The target is a glyoxalase family protein from Carnobacterium: MTQPIKGIFVNLPVKDLERSRDFFTQLDFNFDPLFTDETGSCMIIGENIYVMLLIEDYFKGFTHQAIADTSSQNEVIVTLLATSKAQVIELCEKAAAAGAEDQPVENTEKFMYYRRFKDLDGHLWEIMCFNMKEMK

The starting binder is a nanobody, numbered sequentially along its chain: QVKLQESGGGLVQPGGSLRLSCASSVPILIFIILGWYRQAPGKQRELVAGITAADLIEYADSVKGRFTISRDDAKNTVFLQMNSLTTEDTAVYYCNAFKLASTKYKEYWGQGTQVTVSS

In silico complex, binder last:
Amino acid sequence: MTQPIKGIFVNLPVKDLERSRDFFTQLDFNFDPLFTDETGSCMIIGENIYVMLLIEDYFKGFTHQAIADTSSQNEVIVTLLATSKAQVIELCEKAAAAGAEDQPVENTEKFMYYRRFKDLDGHLWEIMCFNMKEMK
Amino acid sequence: QVKLQESGGGLVQPGGSLRLSCASSVPILIFIILGWYRQAPGKQRELVAGITAADLIEYADSVKGRFTISRDDAKNTVFLQMNSLTTEDTAVYYCNAFKLASTKYKEYWGQGTQVTVSS
């Protein structure tokens, strides 16, 4: 590999684009206003890190395959690296307040803290941080 | 097999400088955290400096302003520039790396390089 990849777009199908934009806005994520239309929205996660929220019909148009049933199947886990435990807690508490389904986890390591939730379309999110001083 | 190899340790007078290197047998871009730890005789291993894949850097309070961690992804190498050394910095310095997939992890340690600061 001669050059590293410089960014990522994760495409997620959603049942209701307005609902999803509202949910993620409550988590304090921002959207690129130039790329908002009836088919999707570009959520800015960080520098060169994006999540595209796409209506299901538009998403299906890429591969002509069925969308995974997140009520009974796991598709992917999206893991976000936060800078602190406080940021993990704040983001996940906002998600719960906005209607996310908290997913119980057991934090057994002192050097790592994470929480997990399903968003309104059943997509699985993990938010984690490290405490490098607790690494041995 | 991941291997980390430290180099650059040695004997130096107080006020002097050393640059430690940690060569990785694999691309260092695969690690979410790279770090330097040290262990003085009779003490527990402690963080000296760490850097994440997002270039977030943390230093132990005792080395802030004197030490600088950096990385060279093309050379698969992590560096620790140590300036204004004191006898309190005498320790074995270890390179550490963490590979992560969700909440599962693997950590790797080098064998260590001795740094001795004495008059």

Every structure and every change in binding described here comes from a model's prediction, and none is measured.

What happens when the binder's CDR3 loop takes on a negative charge through T103→D?

Result: The replacement is predicted to be harmful. T103 rests against the target's Y114, whereas the aspartate variant cannot be placed with confidence. Repulsion from the target's nearby E126 is one possible cause.

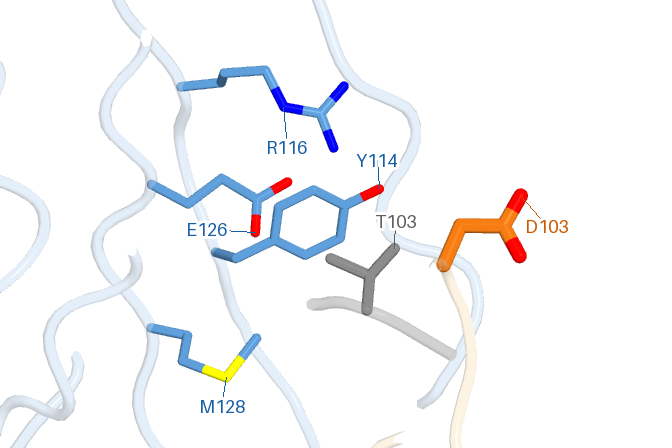
T103→D laid onto the earlier design's pose, with the old side chain gray, the new one orange and target residues Y114, R116, E126 and M128 blue. Throughout, dashed lines are the polar contacts of just the one model drawn; some don't hold up in repeat predictions, and the text doesn't count them.

How does the binder respond to G50→E in CDR2?

Result: It ranks far worse than the start. The glycine only grazes the target's M132, and no reliable arrangement emerges with glutamate. A long, charged side chain probably fits poorly beside that nonpolar methionine.

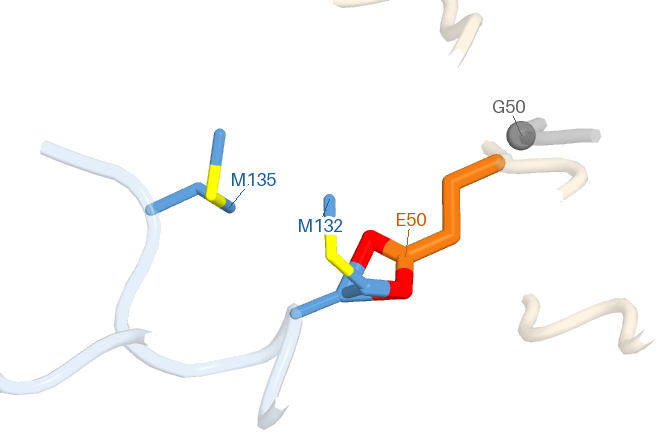
G50→E beside target residues M132 and M135.

What does Y105→E do in CDR3?

Result: This variant scores below the start. The tyrosine hydrogen-bonds to the target's E109 and lies against E109, F111 and M112. The variant's placement is uncertain, but losing the ring and bringing one acid near another could both be costly.

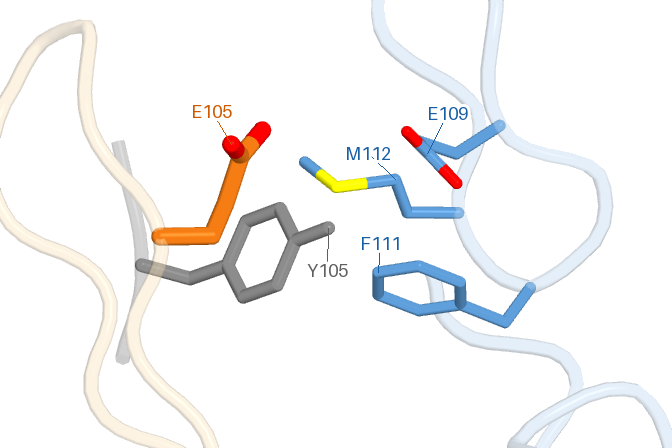
Y105→E with the target's E109, F111 and M112.

What if E58→M removes a charge from CDR2?

Result: The binder is predicted to bind more weakly. E58 sits against the target's M132 and K133, and the model finds no convincing placement after the swap. Methionine may forfeit an attraction to the positive lysine.

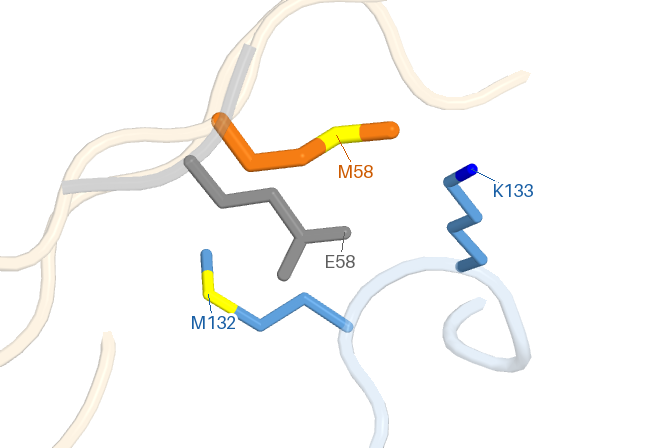
E58→M near target residues M132 and K133.

How does T52→L, also in CDR2, compare with the start?

Result: It comes out ahead in the prediction and becomes the best design so far. Threonine contacts the target's M132, while leucine reaches F130 as well. The larger, nonpolar side chain seems to cover this hydrophobic patch more fully.

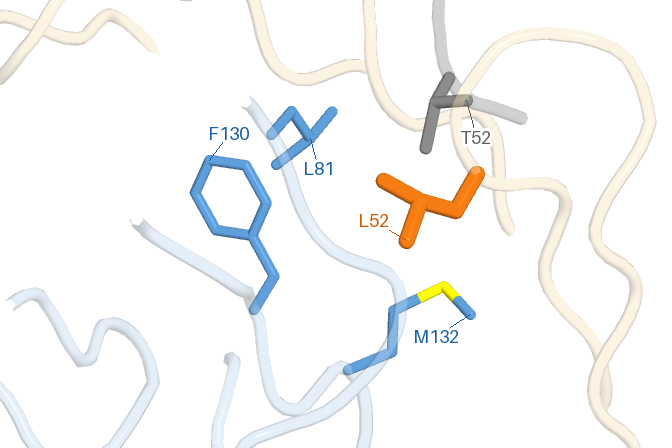
T52→L with the target's L81, F130 and M132.

With L52 in place, what comes of A101→S in CDR3?

Result: The ranking hardly moves, and alanine stays. Neither residue makes lasting contact with the target, so the added hydroxyl has no evident partner there.

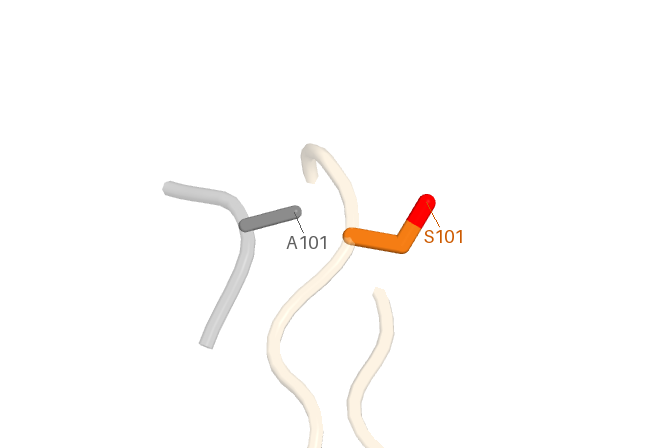
A101→S, with no target residue close enough to draw.

What is the effect of Y105→L on the binder?

Result: It ranks worse than the best design so far. Leucine keeps the target's F111 and picks up F130, but gives up M112 and the hydrogen bond to E109. Elsewhere, the target's L81 trades the binder's I32 for L52, and the binder's F98 loses F130. Hydrophobicity alone appears insufficient at this position.

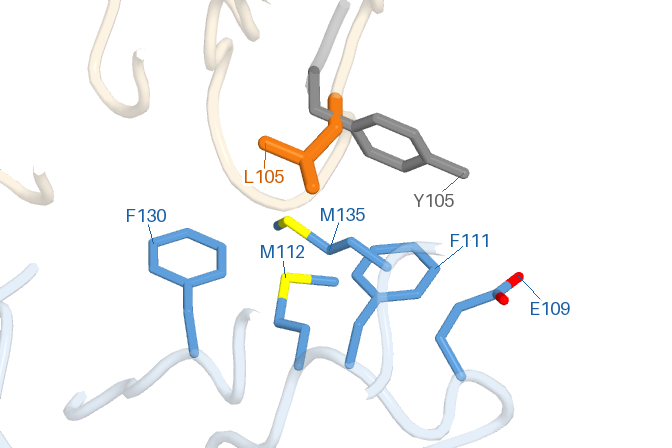
Y105→L among target residues E109, F111, M112, F130 and M135.

Further along CDR3, where does E107→I lead?

Result: This step is predicted to be helpful, and I107 joins L52 in the best design so far. Glutamate merely brushes the target's M135, whereas isoleucine settles against F111, M135 and K136. The binder's framework residue W109 now meets M135 and exchanges packing against K136 for a hydrogen bond to its backbone, while the binder's L52 reaches the target's L81. A nonpolar side chain likely suits the phenylalanine and methionine better than a charge does.

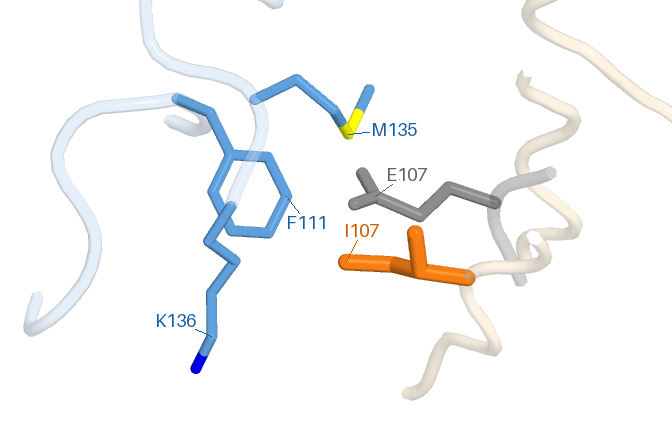
E107→I beside the target's F111, M135 and K136.

What happens when Y105→F removes the binder tyrosine's hydroxyl?

Result: The replacement is predicted to be harmless, but offers no gain and is not kept. Phenylalanine loses the hydrogen bond yet lies against the target's E109, F111 and M112. Given the setbacks with glutamate and leucine, the aromatic ring seems to be what counts.

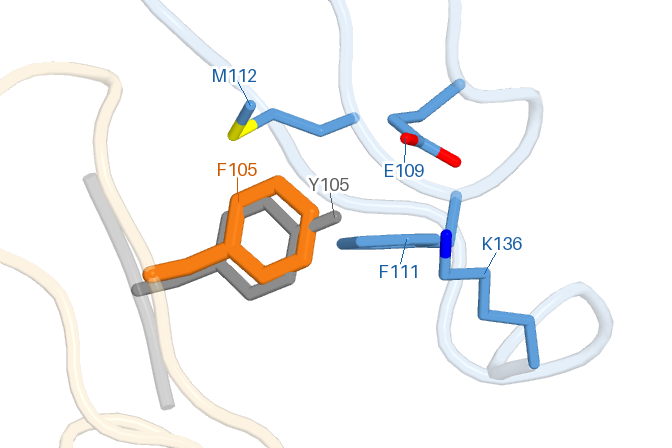
Y105→F with target residues E109, F111, M112 and K136.

How does A101→S fare now that the binder carries I107?

Result: It again scores about level and is set aside. Neither side chain engages the target steadily. The binder's I32 loses the target's L81, and its S102 loses a hydrogen bond to the target's E126, at no apparent cost.

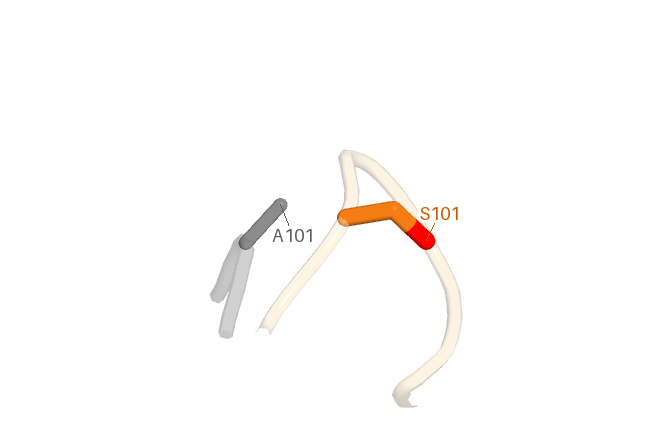
A101→S, with no target residue near enough to show.

In CDR1, what follows from I33→E?

Result: The variant falls behind in the prediction. Isoleucine contacts the target's F130, M132 and M135, and glutamate loses M135. The target's K136 also switches from the binder's I107 to W109, and the binder's L56 meets the target's T83. Placing a charge in a hydrophobic cluster is the likely penalty.

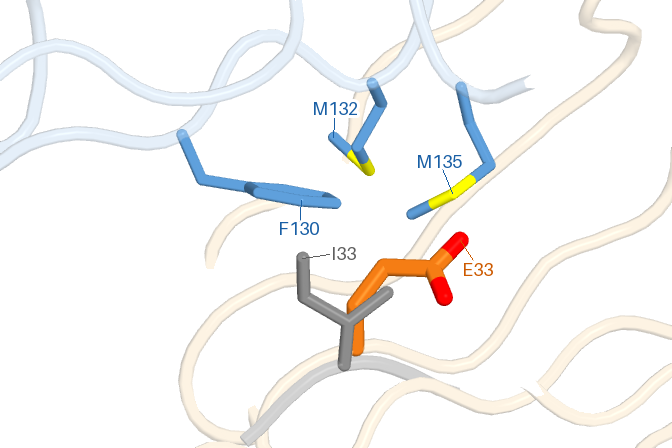
I33→E with the target's F130, M132 and M135.

What does exchanging a ring for a branched chain, F98→L, do in CDR3?

Result: Predicted binding is about the same, so F98 remains. Both residues touch the target's F111, F130 and M135, suggesting that nonpolar bulk is enough here.

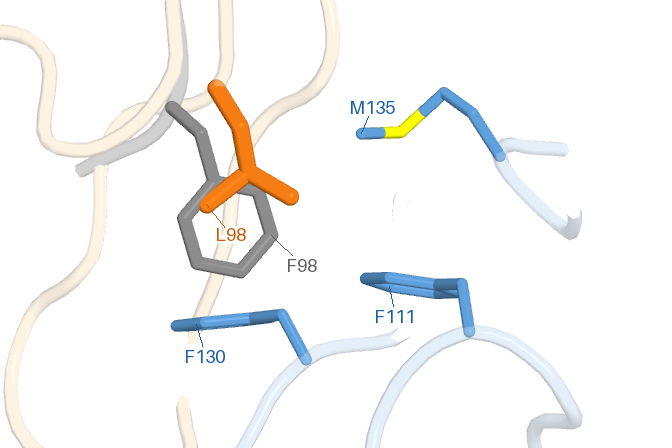
F98→L beside target residues F111, F130 and M135.

How does the binder take L100→I in the same loop?

Result: It ranks alongside the best design so far and is not adopted. Isoleucine retains leucine's contacts with the target's M128 and F130 and adds M112. An extra contact need not improve a prediction.

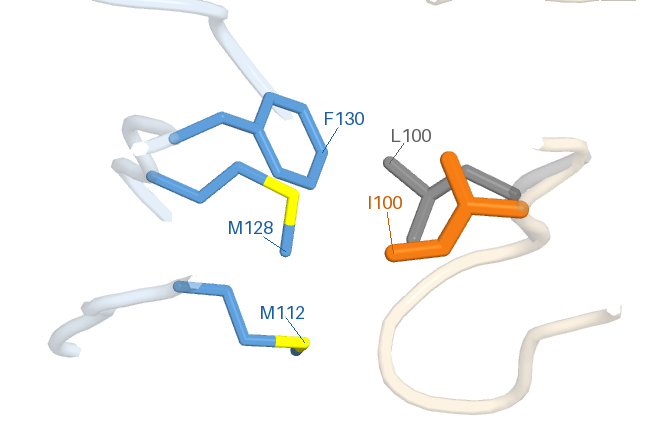
L100→I with the target's M112, M128 and F130.

What if L52→F puts a ring into CDR2?

Result: The prediction is essentially unchanged, and leucine stays. Phenylalanine holds the target's F130 and M132, while L81 passes to the binder's L100, among other shifts in contacts. Either large nonpolar residue appears able to cover this patch.

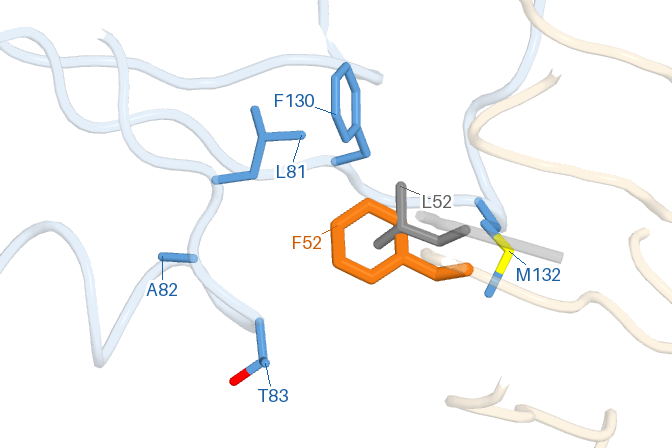
L52→F among target residues L81, A82, T83, F130 and M132.

What comes of removing a CDR3 side chain with L100→G?

Result: The binder is predicted to bind far more tightly, and G100 is carried forward. Leucine lies against the target's M128 and F130, while glycine scarcely reaches F130. The target's Y114 now meets the binder's S102 instead of T103, the binder's W109 gains packing against K136, and its L52 loses L81. These contacts do not explain so large a gain. Since isoleucine changes little, glycine may relieve crowding or allow a loop shape that both bulky residues resist.

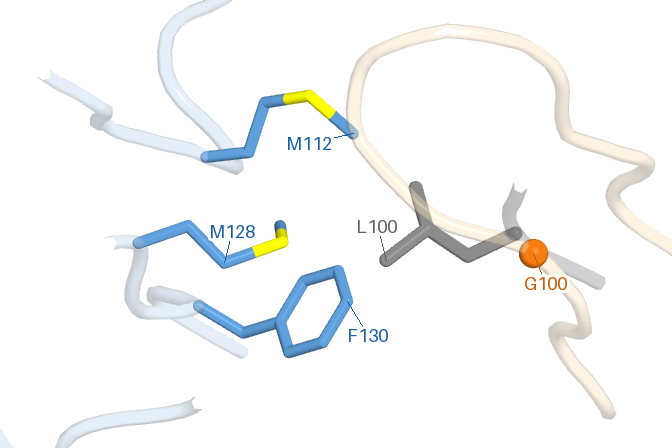
L100→G beside the target's M112, M128 and F130.

With G100 in the binder, how does F98→L compare?

Result: Once more it scores about even and is not kept. Leucine preserves contact with the target's F111, F130 and M135 but lacks the M112 contact that phenylalanine now makes. The binder's S102 gains the target's M128, and its L52 loses M132.

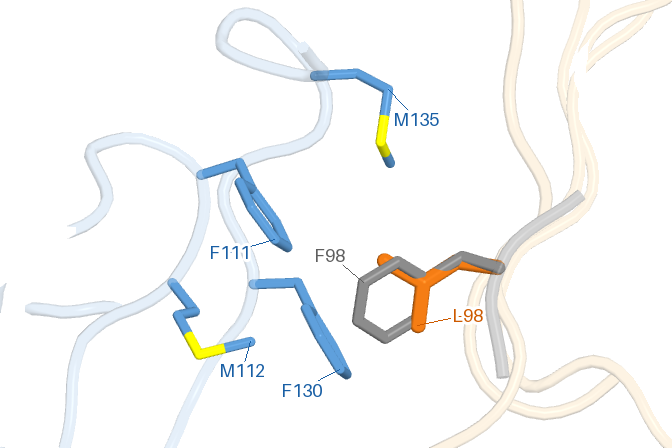
F98→L with target residues F111, M112, F130 and M135.

What does shortening a CDR2 side chain through I51→V do?

Result: The step is predicted to be neutral, and isoleucine stays. Both residues only skim the target's M132, which probably leaves little to gain or lose.

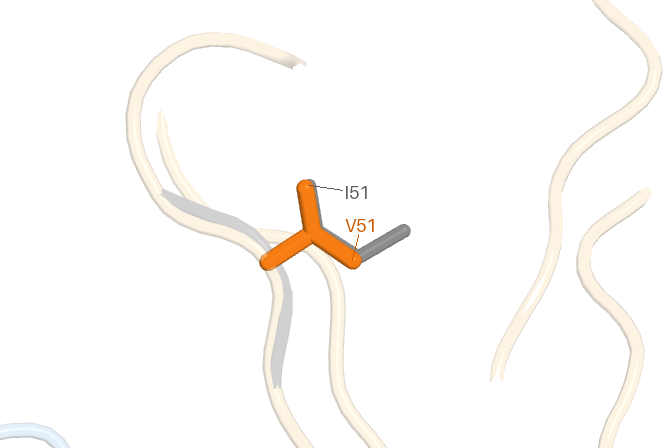
I51→V, with no target residue close enough to appear.

The best design overall carries T52→L, L100→G and E107→I, and ranks far better than the start, with a confidently predicted interface: QVKLQESGGGLVQPGGSLRLSCASSVPILIFIILGWYRQAPGKQRELVAGILAADLIEYADSVKGRFTISRDDAKNTVFLQMNSLTTEDTAVYYCNAFKGASTKYKIYWGQGTQVTVSS

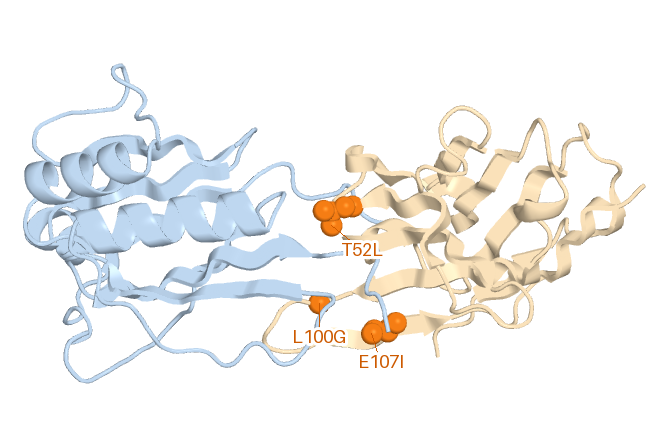
The whole final complex, with the target pale blue, the binder pale orange and the side chains that differ from the start as orange spheres.

The predictions favor a binder that covers the target's hydrophobic F111, M112, F130, M132 and M135 with nonpolar side chains. On the binder, that means isoleucine at 33 and 107, leucine or phenylalanine at 52 and 98, and an aromatic ring at 105. At 100, glycine is strongly preferred to leucine or isoleucine.

Around this core, the binder's I32 and L47 add packing, its Y37 and W109 hydrogen-bond to the target's backbone, and its S102 bonds to the target's E126. The predictions also favor keeping the binder's E58, which forms a salt bridge with the target's K133 in the final model. They argue against acidic side chains at binder positions 33, 103, 105 and 107, and most strongly against glutamate in place of G50.